Client: Which surface of the target does this antibody Fv cover?

Consultant: It covers neighboring strands of an ApaG domain-containing protein from Methylacidiphilum, where exposed backbone lies among charged and aromatic side chains. Every structure and outcome here is a prediction, with no binding measurements behind it.

Client: Here are the sequences.

Target: MPQFLKKIDDVKVIIEHLEFERTKDPSSYYLYVCFYYISIVNLSPQTIVLKGRKWIVTNDLGEKMVIEGMGIVGAYPKLRLGEKFRYSSHHIFSRPSVAEGAYFGIDSEGFPIVVPIPKFSLLIPQQID

Starting Fv: VH: EVQLVESGGGLIQPGGSLRLSCVVSGFDVGTYTMSWIRQAPGKGLEWVSVIKYGGDTYYADSVKGRFTISRDSSQNTLYLQMNSLRAEDTAVYYCARLSKRRDAWGQGTLVTVSS VL: DIQMTQSPSPLSASVGDRVTITCQASQDISNYLNWYQQKPGKAPKLLIHDASSLQAGVPSRFSGSGSGTDFTFTISSLQPEDIATYYCQQDDGYPYTFGGGTKVEIK

The two are predicted to dock like this:
């Protein structure tokens, strides 16, 4: 975690669902897709604004893919105490992998914050329907 | 082809125990969130339990403490252990993958709790 | 627990009619509401997820709308094969809960 970012303890990231399929795009270099469904819940007394995310996907050969950008599915959620933001998105992969990451944003005083995402495995489906 | 096949239902007296099995083919039972849903004869659907990716479990209040959901990836099978059964547990029990993109359900197994 | 109140409970309509079923949540569930169809003697089938998103292969005569606490399911032109019981279901919070169901019959 960068020394310039405040880790905020009372923002919870819940992985609600993971769903795995084979990609259907014949031009894709990746064979599989993981659809993930996440809830971000602000349990802190501070209002926060989430500004973006960074993901690191590491396969079983140690190769890393970094996905980062502003916004979360095109949104900049402002979360008061007790408010939540739910969304879904996906990771594309070809080998067993681990996804990890963080959201970044600002607290009520405008200081930068980071919200870690729990690690989860990107698993090869046994059979894709 | 995705298939879910429930078994283990039957007639049992109150206070008894049953274990339901759901054999899954066409996907890995361990890679999806899996649920049990029940339907009493002539009544609506009631969600019973879920086991999430990563192993976390949740239960309806009416069964909490009496029922246990589990799975065995080596046999590709979902289980529901039902203890201290009551008459109100009488229902068809469905095994389901409650997916937002493509749900899958078994045909159900009947559990009858009657003296 | 989040209670789901569904109406009407039984419903009779003619082929070609517009059918509307409503579902009300006891608290704000955003758009985390699904619609299932259950034909007699069969397991339920998901038609609509997240209030309005139609499942692949589901006919376009089916639709859903709403957010917060009030949700609507519509069949724009009822067909004989639509005889079924329809359930709303929230997945905003555990335990997941279903509405009481609406049995749709052809008169």
């Amino acid at each position: 975690m960068p020394q310039f970012l405040k880790k905020i303890d009372d923002v919870k990231v819940i992985i609600e669902h993971l769903e795995f399929e084979r990609t259907k795009d014949p031009s894709s270099y990746y064979l599989y897709v993981c659809f993930y469904y996440i809830s971000i819940v602000n349990l802190s007394p501070q209002t926060i604004v989430l500004k973006g995310r960074k993901w690191i996907v590491t396969n079983d050969l140690g190769e890393k893919m970094v996905i980062e950008g502003m916004g979360i599915v095109g949104a900049y959620p402002k979360l008061r105490l007790g408010e939540k933001f739910r969304y879904s998105s996906h990771h594309i992969f070809s080998r067993p992998s681990v996804a990890e990451g963080a959201y970044f944003g600002i607290d009520s005083e405008g200081f930068p914050i980071v919200v870690p995402i729990p690690k989860f495995s990107l698993l090869i489906p046994q059979q894709i329907d | 082809e995705v298939q879910l096949v429930e078994s283990g239902g039957g007639l049992i007296q109150p206070g008894g125990s049953l274990r339901l099995s759901c054999v899954v083919s066409g996907f890995d039972v361990g890679t999806y969130t899996m649920s049990w849903i029940r339907q009493a004869p002539g009544k609506g659907l009631e969600w019973v339990s879920v086991i999430k990716y990563g192993g976390d479990t949740y239960y309806a209040d009416s069964v909490k403490g009496r029922f246990t959901i589990s799975r065995d990836s080596s046999q590709n099978t979902l289980y529901l252990q039902m203890n201290s059964l009551r008459a109100e547990d009488t229902a068809v029990y469905y095994c389901a993958r409650l997916s937002k993109r493509r749900d899958a359900w078994g045909q159900g197994t009947l559990v009858t709790v009657s003296s | 627990d989040i209670q789901m109140t569904q109406s009407p409970s039984p419903l009779s309509a003619s082929v070609g009619d517009r059918v509307t079923i409503t579902c009300q949540a006891s608290q704000d569930i955003s758009n985390y509401l699904n619609w299932y169809q259950q034909k007699p003697g069969k397991a339920p089938k998901l038609l609509i997820h997240d209030a309005s998103s139609l499942q692949a292969g589901v006919p376009s005569r089916f639709s859903g709308s709403g957010s917060g606490t009030d949700f609507t399911f519509t069949i724009s032109s009822l067909q004989p094969e639509d005889i079924a019981t329809y359930y709303c279901q929230q997945d905003d919070g555990y335990p997941y809960t279903f509405g009481g169901g609406t049995k749709v019959e052809i008169k």

How do they meet?

Consultant: I number each chain sequentially, marking heavy-chain residues H: and light-chain residues L:, with target residues unprefixed. The heavy loops reach from Glu16 to Glu21 and over Phe35 and Tyr37, while L:Asp92 pairs with Lys84 and Arg86. Each step is compared with the parent, the best design so far.

Client: The first step is H:Thr31Val/H:Arg102Leu.

Consultant: It is computed to be unfavorable. H:Thr31 rests against Leu123, and H:Arg102 forms a salt bridge with Asp129, which leucine cannot make. The variant has no reliable placement, so its contacts are unknown.

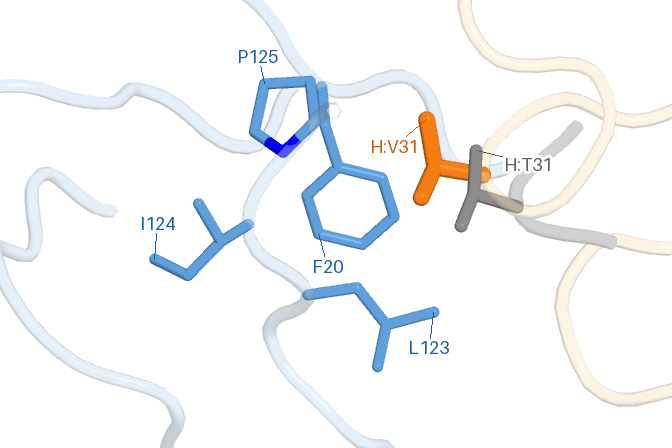
H:Thr31Val near Phe20, Leu123 and Pro125, with the old side chain gray, the new one orange and the target blue. Each close-up shows one of several predicted models, with close polar atoms joined by dashes; some don't hold up in repeat predictions, and the text doesn't count them.

Client: What about H:Gly26Asn/L:Tyr32Lys/L:Asp91Thr/L:Tyr96Gly?

Consultant: By the model, this is less likely to bind. L:Tyr32 and L:Asp91 hydrogen-bond with Arg86, while the other positions only graze the target. Putting lysine near that arginine while removing an acid may be costly, but the new pose is uncertain.

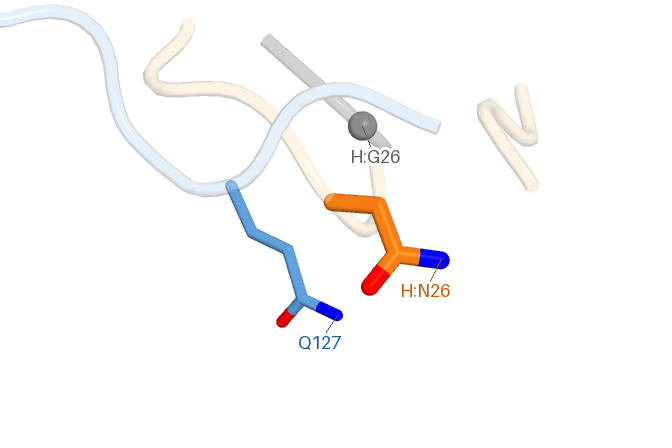
H:Gly26Asn beside Gln127.

Client: And H:Asp28Val/H:Arg101His?

Consultant: The pair is computed to be favorable and becomes the parent. H:Val28 lies against Ile128, where aspartate merely brushed Gln126. H:His101 gives up arginine's salt bridge with Glu21 but nestles against Phe35 and Tyr37 and hydrogen-bonds to Ser88. The binder shifts, bringing H:Thr31 into backbone pairing with Phe20. Both new side chains suit their surroundings, and neither can be credited alone.

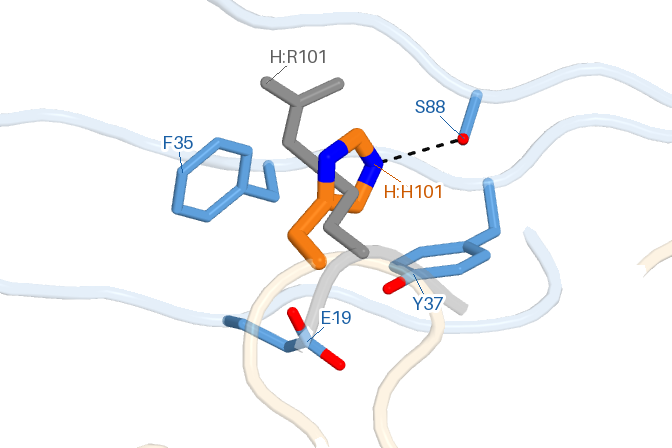
H:Arg101His near Phe35, Tyr37 and Ser88, with the old binder laid onto the new pose.

Client: How does H:Gly26Phe/L:Asp50Thr fare?

Consultant: It is less likely to bind, by the model. Neither glycine nor phenylalanine at H:26 keeps hold of the target, and L:50 loses only a faint contact with Arg86. These contacts don't explain the decline.

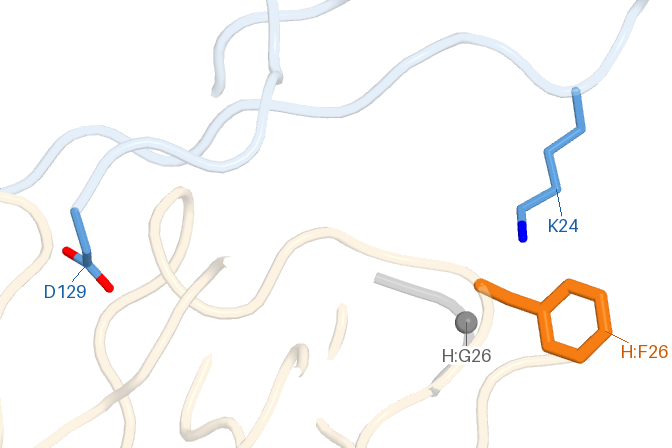
H:Gly26Phe with Lys24 and Asp129.

Client: Take H:Gly26Tyr/H:Tyr32Leu/H:Lys52Thr/H:Ser99Thr.

Consultant: The computed effect is unfavorable, with no dependable pose. In the parent, H:Tyr32 hydrogen-bonds to Glu21, H:Lys52 to the Glu16 backbone, and H:Ser99 to Glu19 and Tyr37. Disturbing these together may loosen the polar grip.

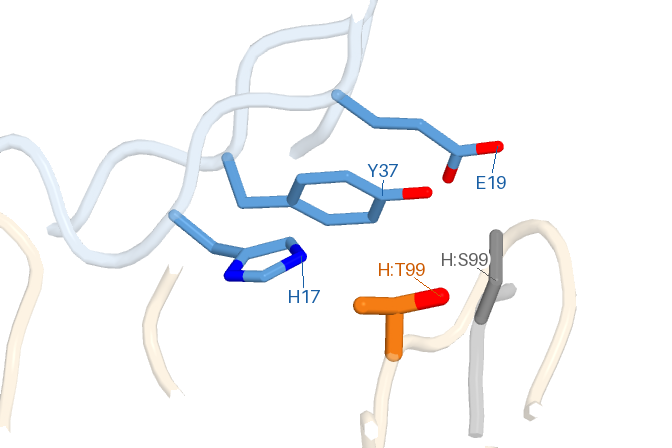
H:Ser99Thr among His17, Glu19 and Tyr37.

Client: What happens with H:Phe27Asp/H:Leu98Asp/H:Arg102His/L:Asp91Gly?

Consultant: The model makes this far less likely to bind and cannot place it securely. The edits remove the partners in the H:Arg102–Glu21 and L:Asp91–Arg86 salt bridges. They also put an acid at H:98, close to Glu19, where repulsion is plausible.

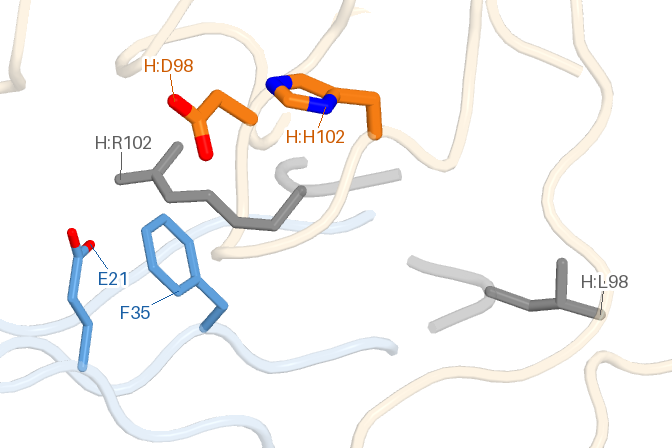
H:Arg102His and H:Leu98Asp with Glu21 and Phe35.

Client: Now H:Val28Thr/H:Lys52Tyr/H:Lys100Ile/H:His101Pro.

Consultant: That is computed to be strongly unfavorable, and the pose is unresolved. Proline cannot reproduce histidine's bond to Ser88 and may distort the loop where H:Lys100 holds Tyr37. The Ile128 and Glu16 contacts are also at stake, so no single edit takes the blame.

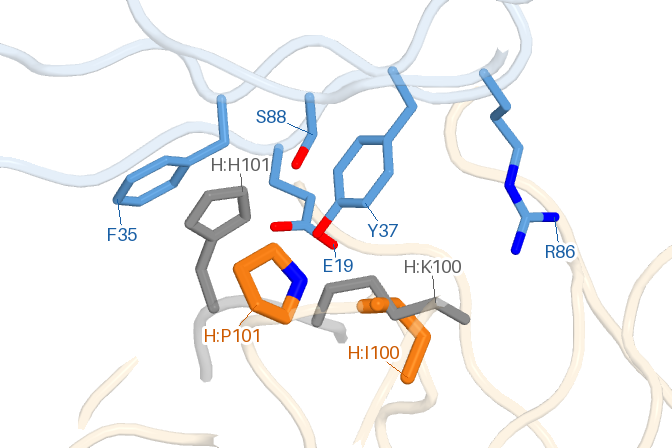
H:His101Pro and H:Lys100Ile near Phe35, Tyr37, Arg86 and Ser88, with the variant laid onto the parent's pose.

Client: And H:Gly26Arg/H:Tyr53Glu/H:His101Ile/L:Asp91Glu?

Consultant: By the model, binding is much less likely. H:Tyr53 covers Leu18 and Phe20, a greasy patch probably ill suited to glutamate. Isoleucine cannot bond to Ser88 as histidine does, and L:91 presents a longer acid to Arg86. Without a trustworthy pose, these remain suspicions.

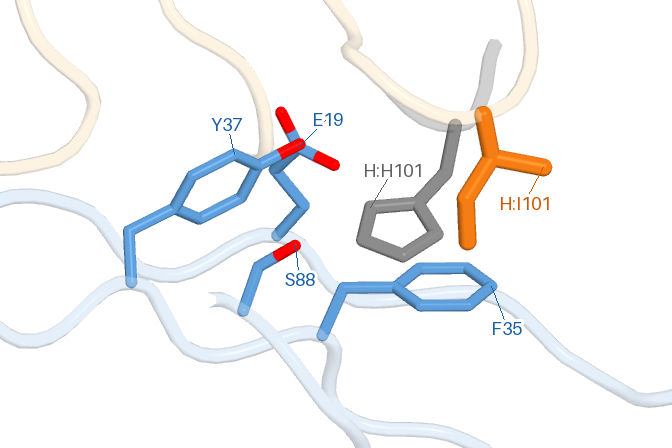
H:His101Ile near Phe35, Tyr37 and Ser88, with the variant laid onto the parent's pose.

Client: What does H:Thr33Leu do alone?

Consultant: It is computed to be about neutral, so the parent stays. Either side chain just skims His17. H:Tyr53 gains contact with His17 while H:Thr31 loses its hold on Phe20, perhaps an even trade.

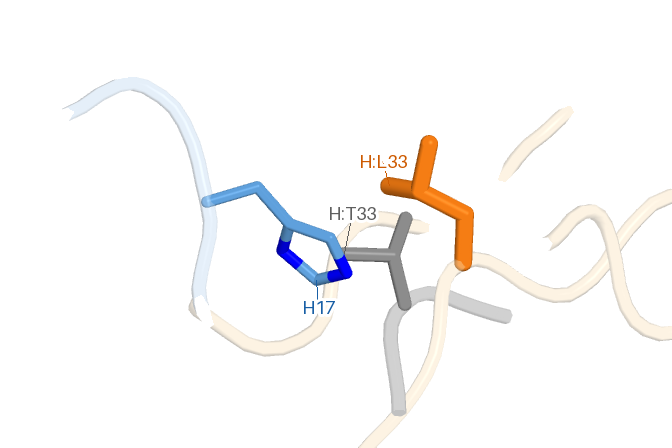
H:Thr33Leu beside His17.

Client: How about H:Thr33Ser/H:His101Arg?

Consultant: This step is computed to be unfavorable. Restoring arginine removes the ring fitted against Phe35, Tyr37 and Ser88, and serine trims a residue only lightly touching His17. The histidine may matter more, though the edits aren't separated and the pose is uncertain.

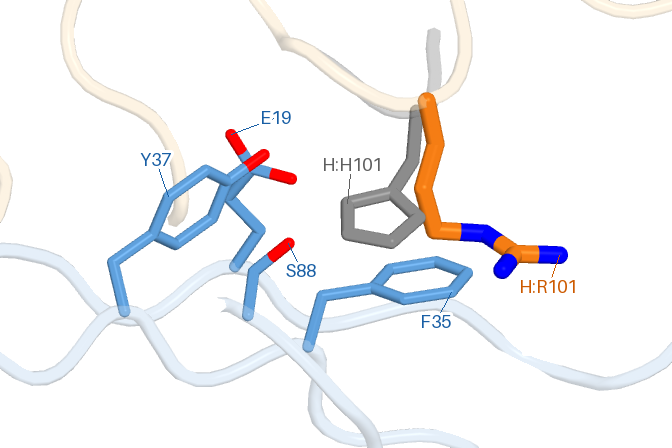
H:His101Arg near Glu19, Phe35, Tyr37 and Ser88, with the variant laid onto the parent's pose.

Client: Consider H:Tyr32Asn/H:Thr33Leu/H:Lys100Ile/L:Gly93Pro.

Consultant: This design is more likely to bind, by the model, and all its edits carry forward. H:Asn32 trades tyrosine's contacts with Glu19 and Glu21 for a hydrogen bond to the Phe20 backbone. H:Leu33 now leans on His17 and bonds to it through its own backbone. H:Ile100 keeps the Tyr37 contact while removing a positive charge near Arg86, which may relieve repulsion. L:Pro93 makes no lasting contact. Since H:Thr33Leu alone was neutral, the gain appears to need at least one other edit.

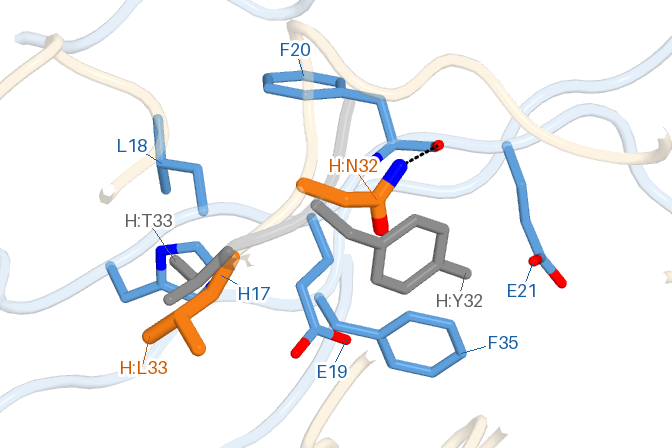
H:Tyr32Asn and H:Thr33Leu along His17 to Glu21.

Client: What of H:Thr31Val/H:Leu33Ser/H:Asp56Glu/H:Ser99Leu?

Consultant: It is computed to be heavily unfavorable. H:Leu99 touches His17 and Tyr37 but lacks serine's hydrogen bonds to Glu19 and Tyr37. In a shifted pose, H:Val31 pairs with Leu18 instead of Phe20, H:Ser33 bonds to the Glu16 backbone, and H:56 stays clear. L:Asp92 loses its salt bridge with Arg86. The lost polar contacts may outweigh the new ones.

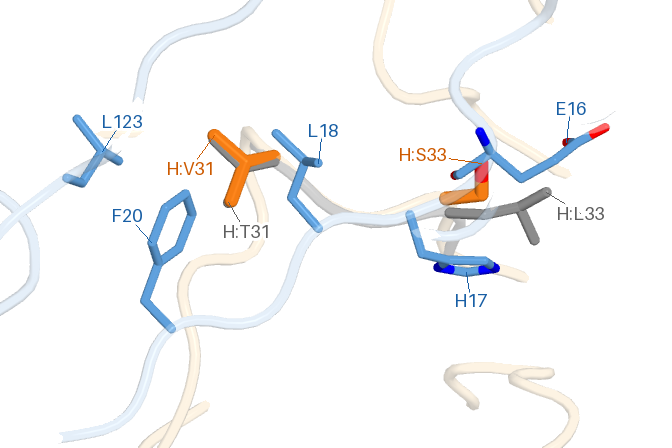
H:Thr31Val and H:Leu33Ser near Glu16, His17, Leu18 and Phe20, with the old binder laid onto the new pose.

Client: And H:Lys52Asn?

Consultant: By the model, it is far more likely to bind, and it becomes the parent. Lysine reached the Glu16 backbone, whereas asparagine sits against that residue and hydrogen-bonds to it. The binder shifts, and H:Thr31 pairs with the Leu18 backbone instead of Phe20. This lone edit earns the credit, perhaps because a shorter polar side chain lets the loops settle along the strand.

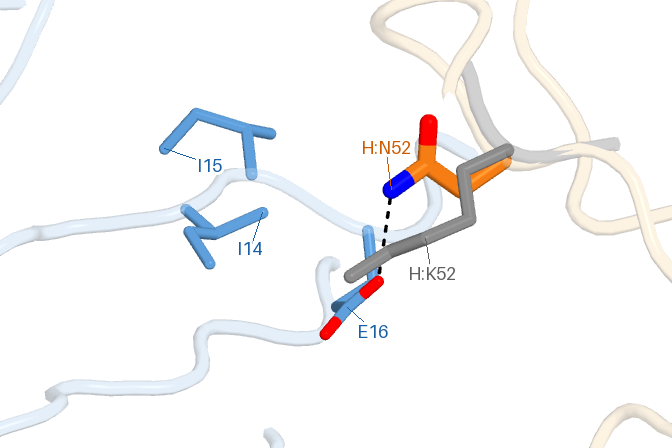
H:Lys52Asn near Ile14, Ile15 and Glu16, with the old binder laid onto the new pose.

Client: Then H:Tyr53Leu/H:Asp56Glu/H:Leu98Ile/H:Ile100Gln?

Consultant: The computed result is sharply unfavorable, leaving no credible pose. H:Tyr53 spans Ile15, Glu16, Leu18 and Phe120, which leucine may be too small to do. Glutamine replaces a nonpolar partner of Tyr37, while H:56 and H:98 have only marginal contacts to lose.

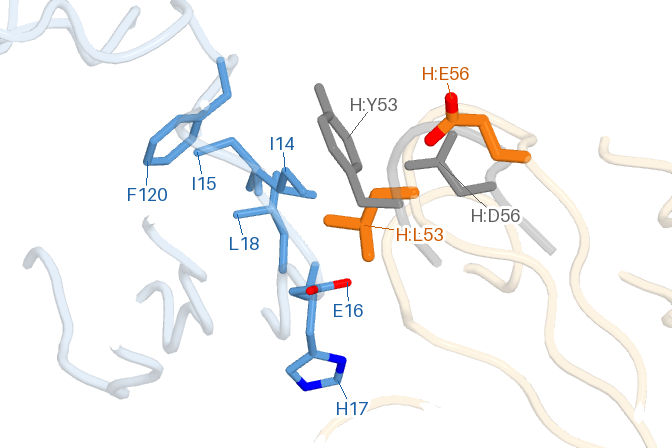
H:Tyr53Leu and H:Asp56Glu near Ile14 to Leu18 and Phe120, with the variant laid onto the parent's pose.

Client: What about H:Phe27Thr/H:Thr31Leu/H:Ile100Tyr/L:Pro93Tyr?

Consultant: It is much less likely to bind, by the model. H:Leu31 reaches Leu123, H:Tyr100 bonds to Arg86, L:Tyr93 bonds to the Gly82 backbone, and H:27 still brushes Ile128. However, threonine's side-chain bond to the Leu18 backbone disappears, as do H:Asn32's bond there and the L:Asp92–Lys84 salt bridge. Those losses may matter more than the additions.

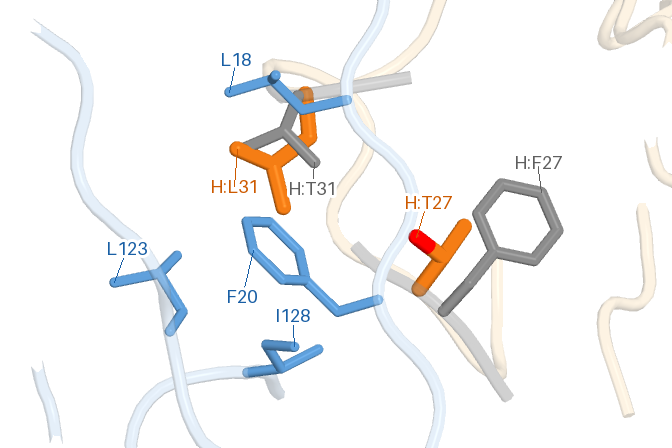
H:Thr31Leu and H:Phe27Thr near Leu18, Phe20, Leu123 and Ile128.

Client: Which design comes out best?

Consultant: The one from the H:Lys52Asn step, which also carries H:Asp28Val/H:Tyr32Asn/H:Thr33Leu/H:Lys100Ile/H:Arg101His/L:Gly93Pro. It has a confidently modelled interface and is predicted to be far more likely to bind than the start.

Its sequence: VH: EVQLVESGGGLIQPGGSLRLSCVVSGFVVGTNLMSWIRQAPGKGLEWVSVINYGGDTYYADSVKGRFTISRDSSQNTLYLQMNSLRAEDTAVYYCARLSIHRDAWGQGTLVTVSS VL: DIQMTQSPSPLSASVGDRVTITCQASQDISNYLNWYQQKPGKAPKLLIHDASSLQAGVPSRFSGSGSGTDFTFTISSLQPEDIATYYCQQDDPYPYTFGGGTKVEIK

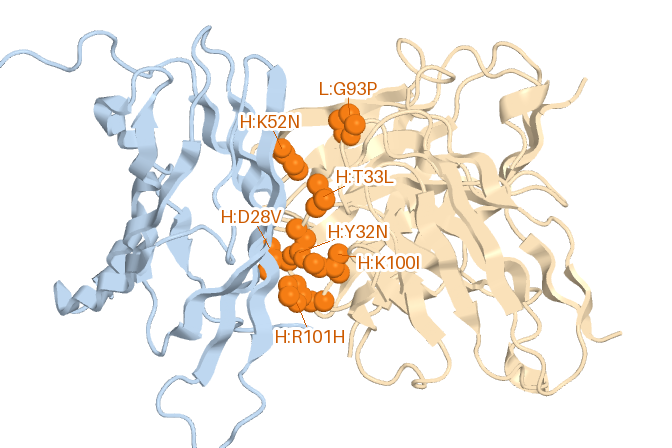
The whole final complex, with the target pale blue, the binder pale orange and side chains that differ from the start as orange spheres.

Client: So what does this target want?

Consultant: The predictions favor compact polar residues along the Glu16–Leu18 stretch: asparagine at H:52, the clearest single gain, with H:Thr31 and H:Asn32 bonding to the backbone. Nonpolar and ring contacts surround them, with H:Leu33 on His17, H:Tyr53 on Leu18 and Phe120, H:Ile100 on Tyr37 and H:His101 on Phe35. The target's charges find partners too: H:Arg97 and H:Ser99 for Glu19, H:Arg102 for Glu21, and L:Asp91 and L:Asp92 for Arg86 and Lys84.

The predictions lean against stripping those charges, placing lysine near Arg86, replacing H:Tyr53 or H:His101, and swapping the hydroxyls at H:31 or H:99 for nonpolar groups. These cautions come from combined edits, so each is tentative.